# Fitting a nanobody to a Fido domain

A protein surface that mixes charged and greasy side chains poses a chemical problem: a binder must cover the nonpolar patches without stranding polar groups away from water. The target here, a Fido domain-containing protein, offered such a surface, built from helices and loops.

Target sequence: MQLDTLVPVDQRPDADQLSAILDLCAWAHAEWIRIHPFANGNGRTARLWANSLALRYGLPPFIRLRPRPDNGYGDAGAKAMQGDWRPTAVVFQRLLDAFIEEH

Starting nanobody: QVQLQESGGGSVQAGGSLRLSCVASGSVSSIRVTDWYRQAPGKQRELVAGITSEGYTDYGDFVKGRFTISRDNAKNTVYLQMDSLKPEDTAVYYCAALARLGLRDRSRYWGHGTQVTVSS

Structure prediction before any mutation:
């Protein structure tokens, strides 16, 4: 199911819709890391792209650009290099929770 | 509402093992991720391990294969098996649950912590 058809324009996302948005952000970030298109800055660029997707679907830009995010992010990146994006989704759920708690 | 109770902490000599348990009660079906964190004196709390409701696991960099997180859904319990313990592992270990997402609702719950002490 495409995310645009899942989240109506004038309704708050439910928990399943929020999970789908996080999975998309995580997949996009992990694919950027795996492809590794630049000599440097792939981590920050991947985080920017993931934040852009988050904003598109009504989430705040919850992924810190600097310093790089806390424990779990590095392990997730290593697994993303091997094609597994799901660890990044877990990291992003932790980051969103921390962002909401702060604001 | 989720309540978490840790157990299994204690004192052990370097090279030894401990198994921590985190029993969840309340709205347990809402839990998406259960994490173990630790905090040593003078240090910030750091992620040790996490496990999703689907069984996917992740670990902090310092773990280096020494710890294993697992779950028993029938008992609503998440375990942390800690092997090859070092004095640097001395800390209070906290269980945390991250519930289903809601932009307005509390999504993270903490246990009270259990002390792990590793002597030389």
């Amino acid at each position: 199911m495409q995310l645009d058809t899942l989240v109506p324009v004038d309704q708050r996302p439910d928990a399943d819709q929020l999970s789908a948005i996080l999975d998309l952000c995580a997949w996009a970030h992990a694919e950027w890391i795996r492809i590794h298109p630049f000599a440097n800055g792939n981590g920050r660029t991947a985080r920017l792209w993931a934040n852009s997707l988050a904003l598109r679907y009504g989430l705040p830009p919850f992924i810190r650009l600097r310093p790089r995010p806390d424990n779990g992010y590095g392990d997730a990146g290593a697994k993303a290099m091997q094609g597994d994006w799901r660890p990044t989704a877990v990291v992003f759920q932790r980051l969103l929770d921390a962002f909401i708690e702060e604001h | 509402q989720v309540q978490l109770q840790e157990s299994g902490g204690g004192s052990v000599q370097a090279g030894g093992s401990l198994r921590l348990s985190c029993v969840a009660s309340g709205s347990v079906s809402s839990i998406r991720v259960t994490d173990w964190y630790r905090q040593a004196p003078g240090k910030q709390r750091e992620l040790v391990a996490g496990i999703t409701s689907e069984g996917y696991t992740d670990y902090g960099d310092f773990v280096k294969g020494r710890f294993t997180i697992s779950r028993d859904n029938a008992k609503n319990t998440v375990y942390l098996q800690m092997d090859s313990l070092k004095p640097e592992d001395t800390a209070v270990y906290y269980c945390a649950a991250l519930a289903r997402l809601g932009l307005r609702d509390r999504s993270r719950y903490w246990g009270h912590g259990t002390q792990v002490t590793v002597s030389s």

All structures were predicted, and whether a swap strengthened, weakened or preserved binding was decided by computation rather than experiment. Residues are numbered sequentially along each chain, without an antibody numbering scheme. Every swap was made in the nanobody and compared with the current lead, initially the starting design.

## T57E and D58Y

In CDR2, T57 grazed the target's K79, while D58 formed a salt bridge with the target's R94. The binder with T57E and D58Y was predicted to be a weaker hit than the current lead. No reliable pose emerged. Losing the bridge was a plausible cause, though this pair alone could not show it.

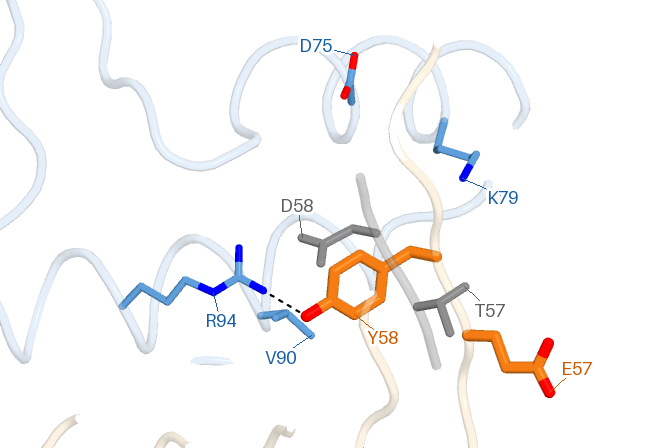
T57E and D58Y near target D75, K79, V90 and R94, with old side chains gray, new ones orange and target residues blue. These views use one predicted model apiece and draw its polar contacts as dashes; the text goes by what most predictions agree on, which may be fewer bonds.

## D58Y

This variant changed only the aspartate paired with the target's R94. With D58Y, the target was expected to be held more weakly. The pose was again uncertain, so tyrosine was harmful even without T57E, perhaps because its ring was too bulky for this polar spot.

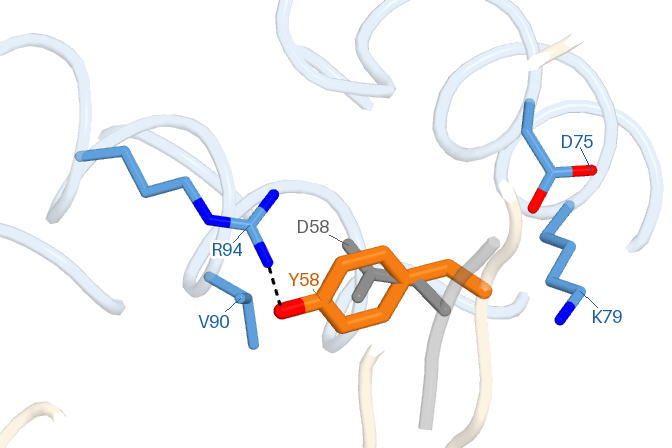
D58Y beside target D75, K79, V90 and R94.

## R108F

R108, in CDR3, lay against the target's D97 and formed a salt bridge with it. By the model's reckoning, R108F gave a weaker binder than the current lead. It could not be placed with confidence. Phenylalanine offers a carboxylate neither charge nor a hydrogen bond, which likely explained the loss.

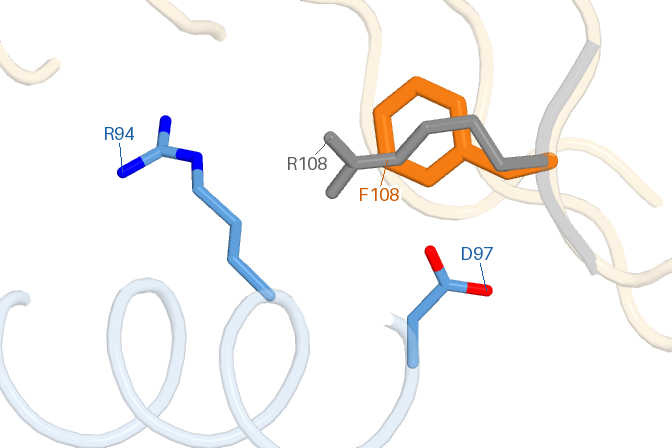
R108F with target R94 and D97.

## D58N and Y59Q

D58 supplied its salt bridge to the target's R94, and neighboring Y59 only brushed the target's D75. In the prediction, D58N with Y59Q greatly improved binding, and this variant became the current lead.

N58 hydrogen-bonded to the target's D75, R94 and G72 backbone, while the backbone of Q59 bonded to D75. An amide can both donate and accept hydrogen bonds, so asparagine may have suited a spot between opposite charges better than aspartate, which D75 would repel. Neither swap was tested alone.

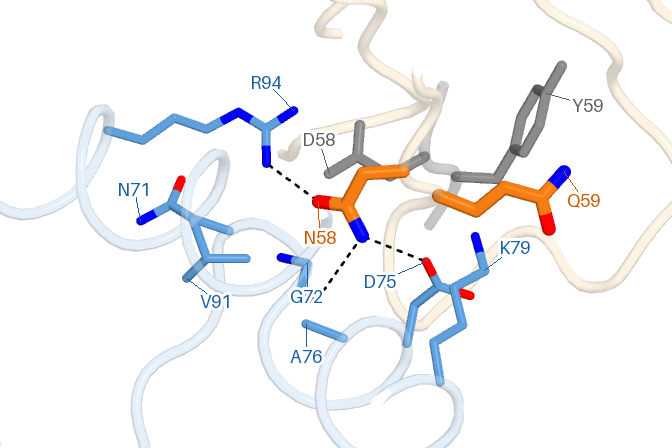
D58N and Y59Q among target N71, G72, D75, K79 and R94.

## G50L and Y56G

Within CDR2, G50 made marginal contact with the target's R94, and Y56 rested on the target's R86. The binder with G50L and Y56G was modelled as a far weaker hit than the current lead. No convincing complex formed. Leucine may have crowded the interface, or removing the ring may have sacrificed useful packing.

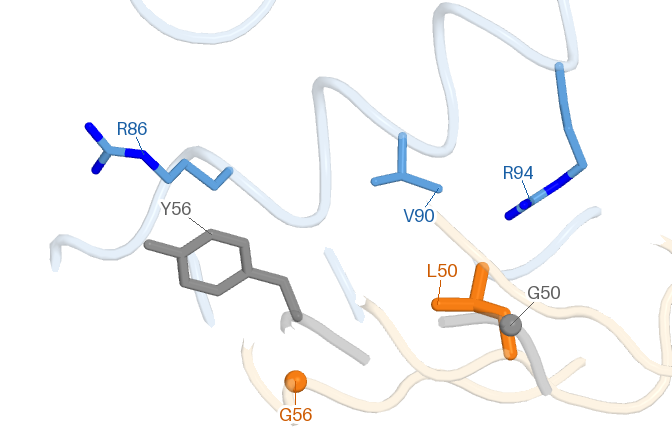
G50L and Y56G near target R86, V90 and R94.

## L98W and L101V

These CDR3 leucines both touched the target, L98 at Q93, R94 and D97, and L101 at L18, Q93 and L96. With L98W and L101V, the predicted hold on the target was much weaker. The model settled on no pose. Tryptophan may have been too large against the helix, although the shorter, branched valine could also have contributed.

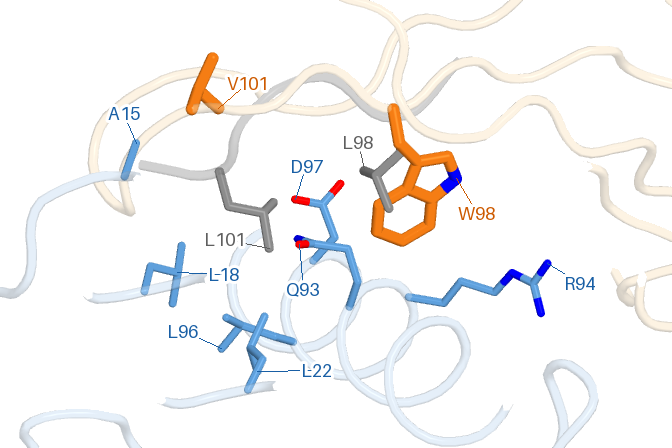
L98W and L101V facing target L18, Q93, R94, L96 and D97.

## N58Q and S107A

N58 bonded to the target's G72, D75 and R94, and S107 in CDR3 bonded to the target's D97. The model rated the N58Q and S107A variant a weaker binder than the current lead.

Q58 kept a bond to R94 but otherwise turned to the target's V90 and P87 backbone, while A107 had no stable contact. The bonds from binder R32 to target S19 and binder Q59 to target D75 also vanished. The longer amide may have shifted the fit, but the two swaps could not be separated.

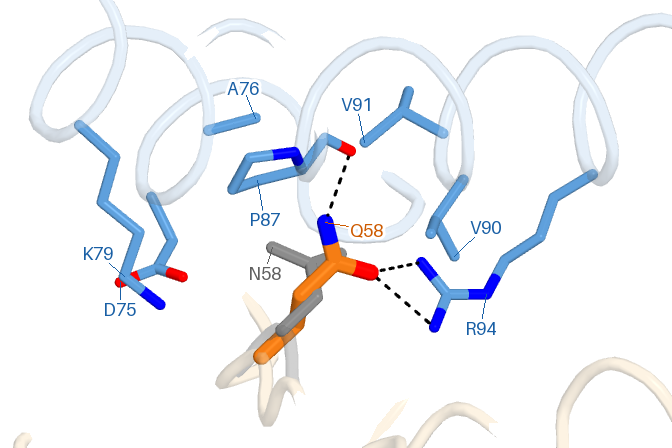
N58Q among target D75, P87, V90 and R94.

## R106L and S107G

In CDR3, R106 formed a salt bridge with the target's E101, next to the bond from S107 to the target's D97. R106L with S107G sharply impaired computed binding. No dependable pose remained. Removing a positive charge beside this acidic patch was a likely cost, and glycine may have loosened the loop.

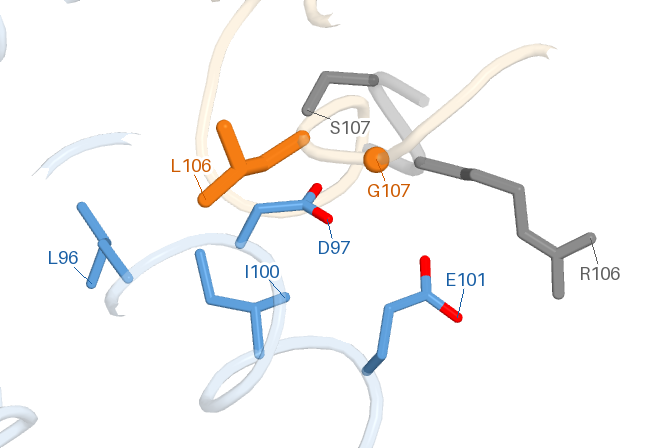
R106L and S107G near target D97, I100 and E101.

## N58V and L103A

N58 held its hydrogen bonds to the target's G72, D75 and R94, while L103 in CDR3 nestled against the target's R12, L59 and I100. The binder with N58V and L103A was predicted to be a much weaker hit than the current lead. Its placement was unresolved. Valine's side chain cannot hydrogen-bond and alanine covers little surface, so either could have been responsible.

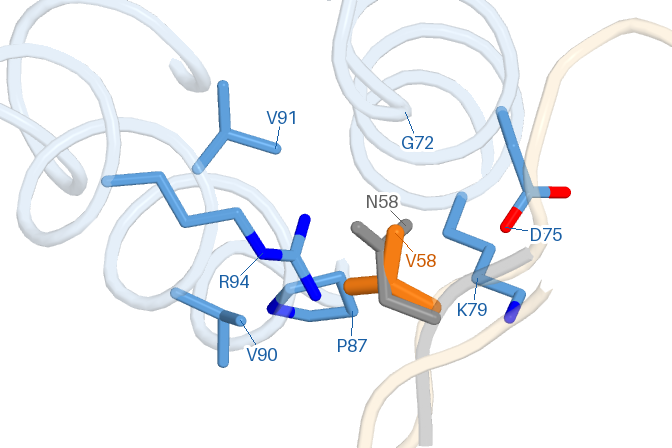
N58V beside target G72, D75, V90 and R94.

## D35Y and L98Y

D35, in CDR1, lay against the target's R94 in a salt bridge, and L98 contacted the target's Q93, R94 and D97. With D35Y and L98Y, the target was expected to be held far more weakly. The model found no credible arrangement. Two large rings may have crowded R94 just as it lost its charged partner.

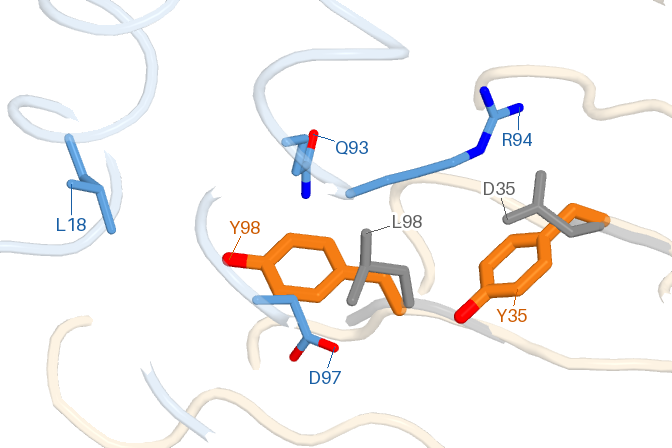
D35Y and L98Y around target Q93, R94 and D97.

## Y56F

Y56 leaned on the target's R86, and this swap removed only its hydroxyl. By the model's reckoning, Y56F bound about as well as the current lead, which kept its tyrosine. F56 made the same contact, suggesting that the hydroxyl added little.

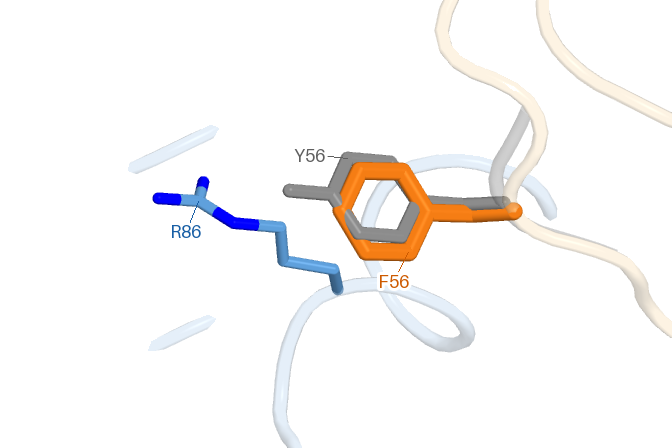
Y56F against target R86.

## R104Y

R104, in CDR3, had no consistent contact with the target. R104Y improved predicted binding and was carried forward into the current lead.

Y104 packed against the target's R12 and I100. A ring can cover both an isoleucine and part of an arginine, without the charge repulsion R104 might have felt. Elsewhere, binder V33 gained contact with target Q93, and binder T52 and N58 with target V90, while binder T57 lost its backbone bond to target K79.

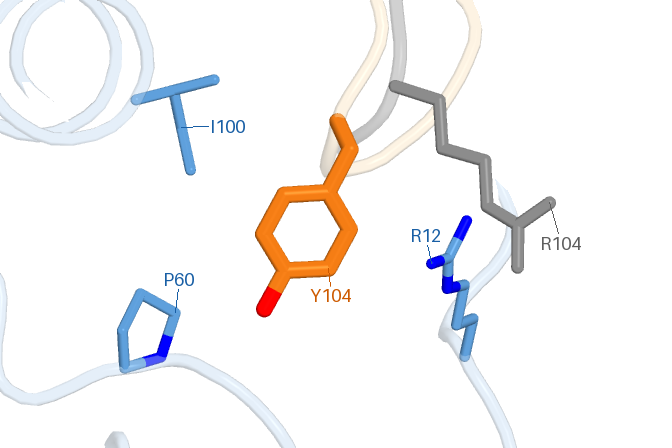
R104Y beside target R12, P60 and I100.

## L103E and Y104R

L103 now sat against the target's P60 and L96, with Y104 on the target's R12 and I100. The binder with L103E and Y104R was computed to be a weaker hit than the current lead.

E103 touched the target's A15 instead, R104 found no steady partner, and binder V33 left target Q93. Glutamate would be a poor match for leucine's greasy site, but undoing R104Y might alone have explained the decline.

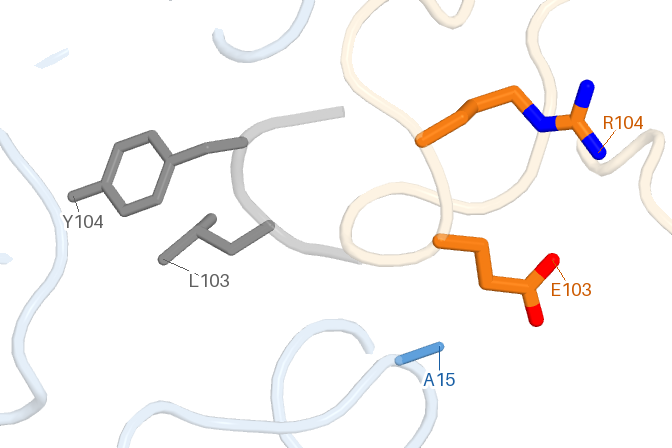
L103E and Y104R with target A15.

## N58H and Q59Y

N58 bonded to the target's G72, D75 and R94 and also touched V90, while the backbone of Q59 bonded to D75. With N58H and Q59Y, the modelled grip on the target was far weaker. No trustworthy pose resulted. Histidine's ring may not have fitted where the small amide did, though the return of tyrosine at 59 could also have mattered.

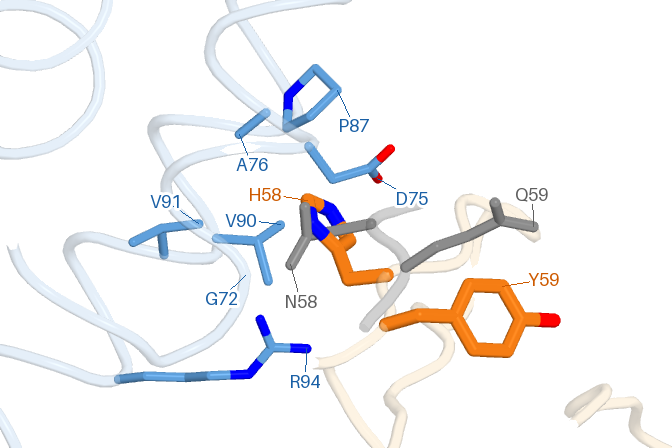
N58H and Q59Y near target G72, D75, V90 and R94.

## D35S and L103G

D35 was paired with the target's R94, and L103 covered the target's P60 and L96. The model judged the D35S and L103G variant a much weaker binder than the current lead. Its position on the target was uncertain. The likely reason was the removal of a salt bridge, a hydrophobic contact, or both.

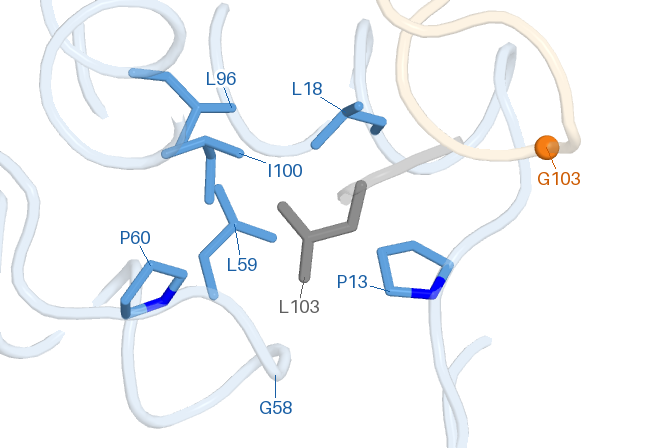
L103G near target L59, P60, L96 and I100.

## L101N and S107V

In the current lead, L101 by now only skimmed the target's A15, and S107 had no lasting target contact. L101N with S107V improved binding in the prediction, and both swaps were kept.

N101 lightly touched the target's D14 and A15, and V107 had no steady partner, so their own contacts did not explain the gain. Farther away, binder Y56 gained packing on target W85 and A89 but lost a hydrogen bond to R86. Binder D61 bonded to the backbone of target D75, while binder N58 lost its bond to D75 and its packing on G72. An indirect change in loop shape was possible.

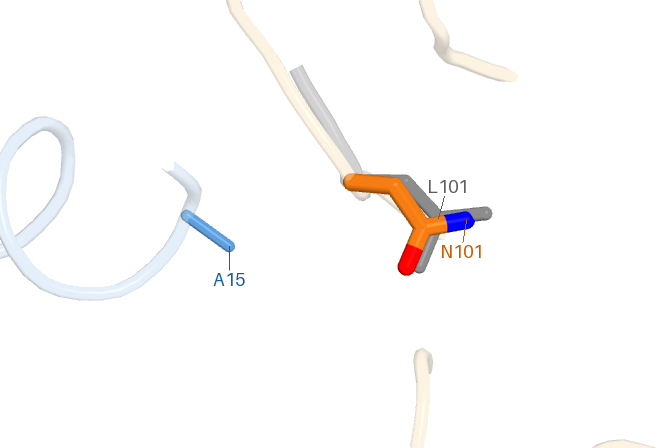
L101N near target A15.

## What the target asked of a binder

The best design combined D58N, Y59Q, L101N, R104Y and S107V. It had a confidently modelled interface and was predicted to bind far better than the start.

Final nanobody: QVQLQESGGGSVQAGGSLRLSCVASGSVSSIRVTDWYRQAPGKQRELVAGITSEGYTNQGDFVKGRFTISRDNAKNTVYLQMDSLKPEDTAVYYCAALARNGLYDRVRYWGHGTQVTVSS

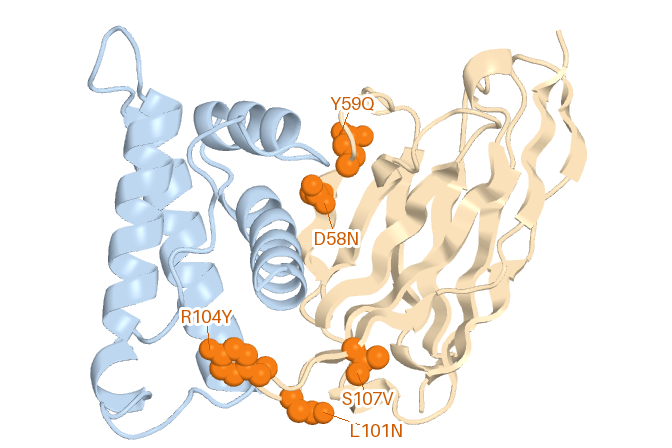
The final complex, with the target pale blue, the binder pale orange and side chains that differ from the start shown as orange spheres.

The predictions favored an interface centered on the target's R94 and D97. R94 was met by an acid at binder position 35, packing from framework L47, and a small amide at 58. Designs with tyrosine, glutamine, valine or histidine at 58 all fell behind, although only tyrosine was tested alone. D97 was met by binder arginines at 106 and 108, with direct evidence for keeping R108. At the edge, binder R32 paired with target D16, and binder R100 bonded to target Q93.

Around these polar anchors, the predictions favored well-sized packing groups in the binder: leucine at 98 against target D97, leucine at 103 against target P60, L96 and I100, and tyrosine at 104 against target R12 and I100. Either tyrosine or phenylalanine served at 56, beside target R86. Positions 101 and 107 contributed little direct contact in the end.

The changes to avoid, by these predictions, were breaking the salt bridges from binder positions 35, 106 and 108, putting large rings at 58 or 98, and shrinking or charging L103. Most of those warnings came from paired swaps, so they applied more firmly to the combinations than to any single residue.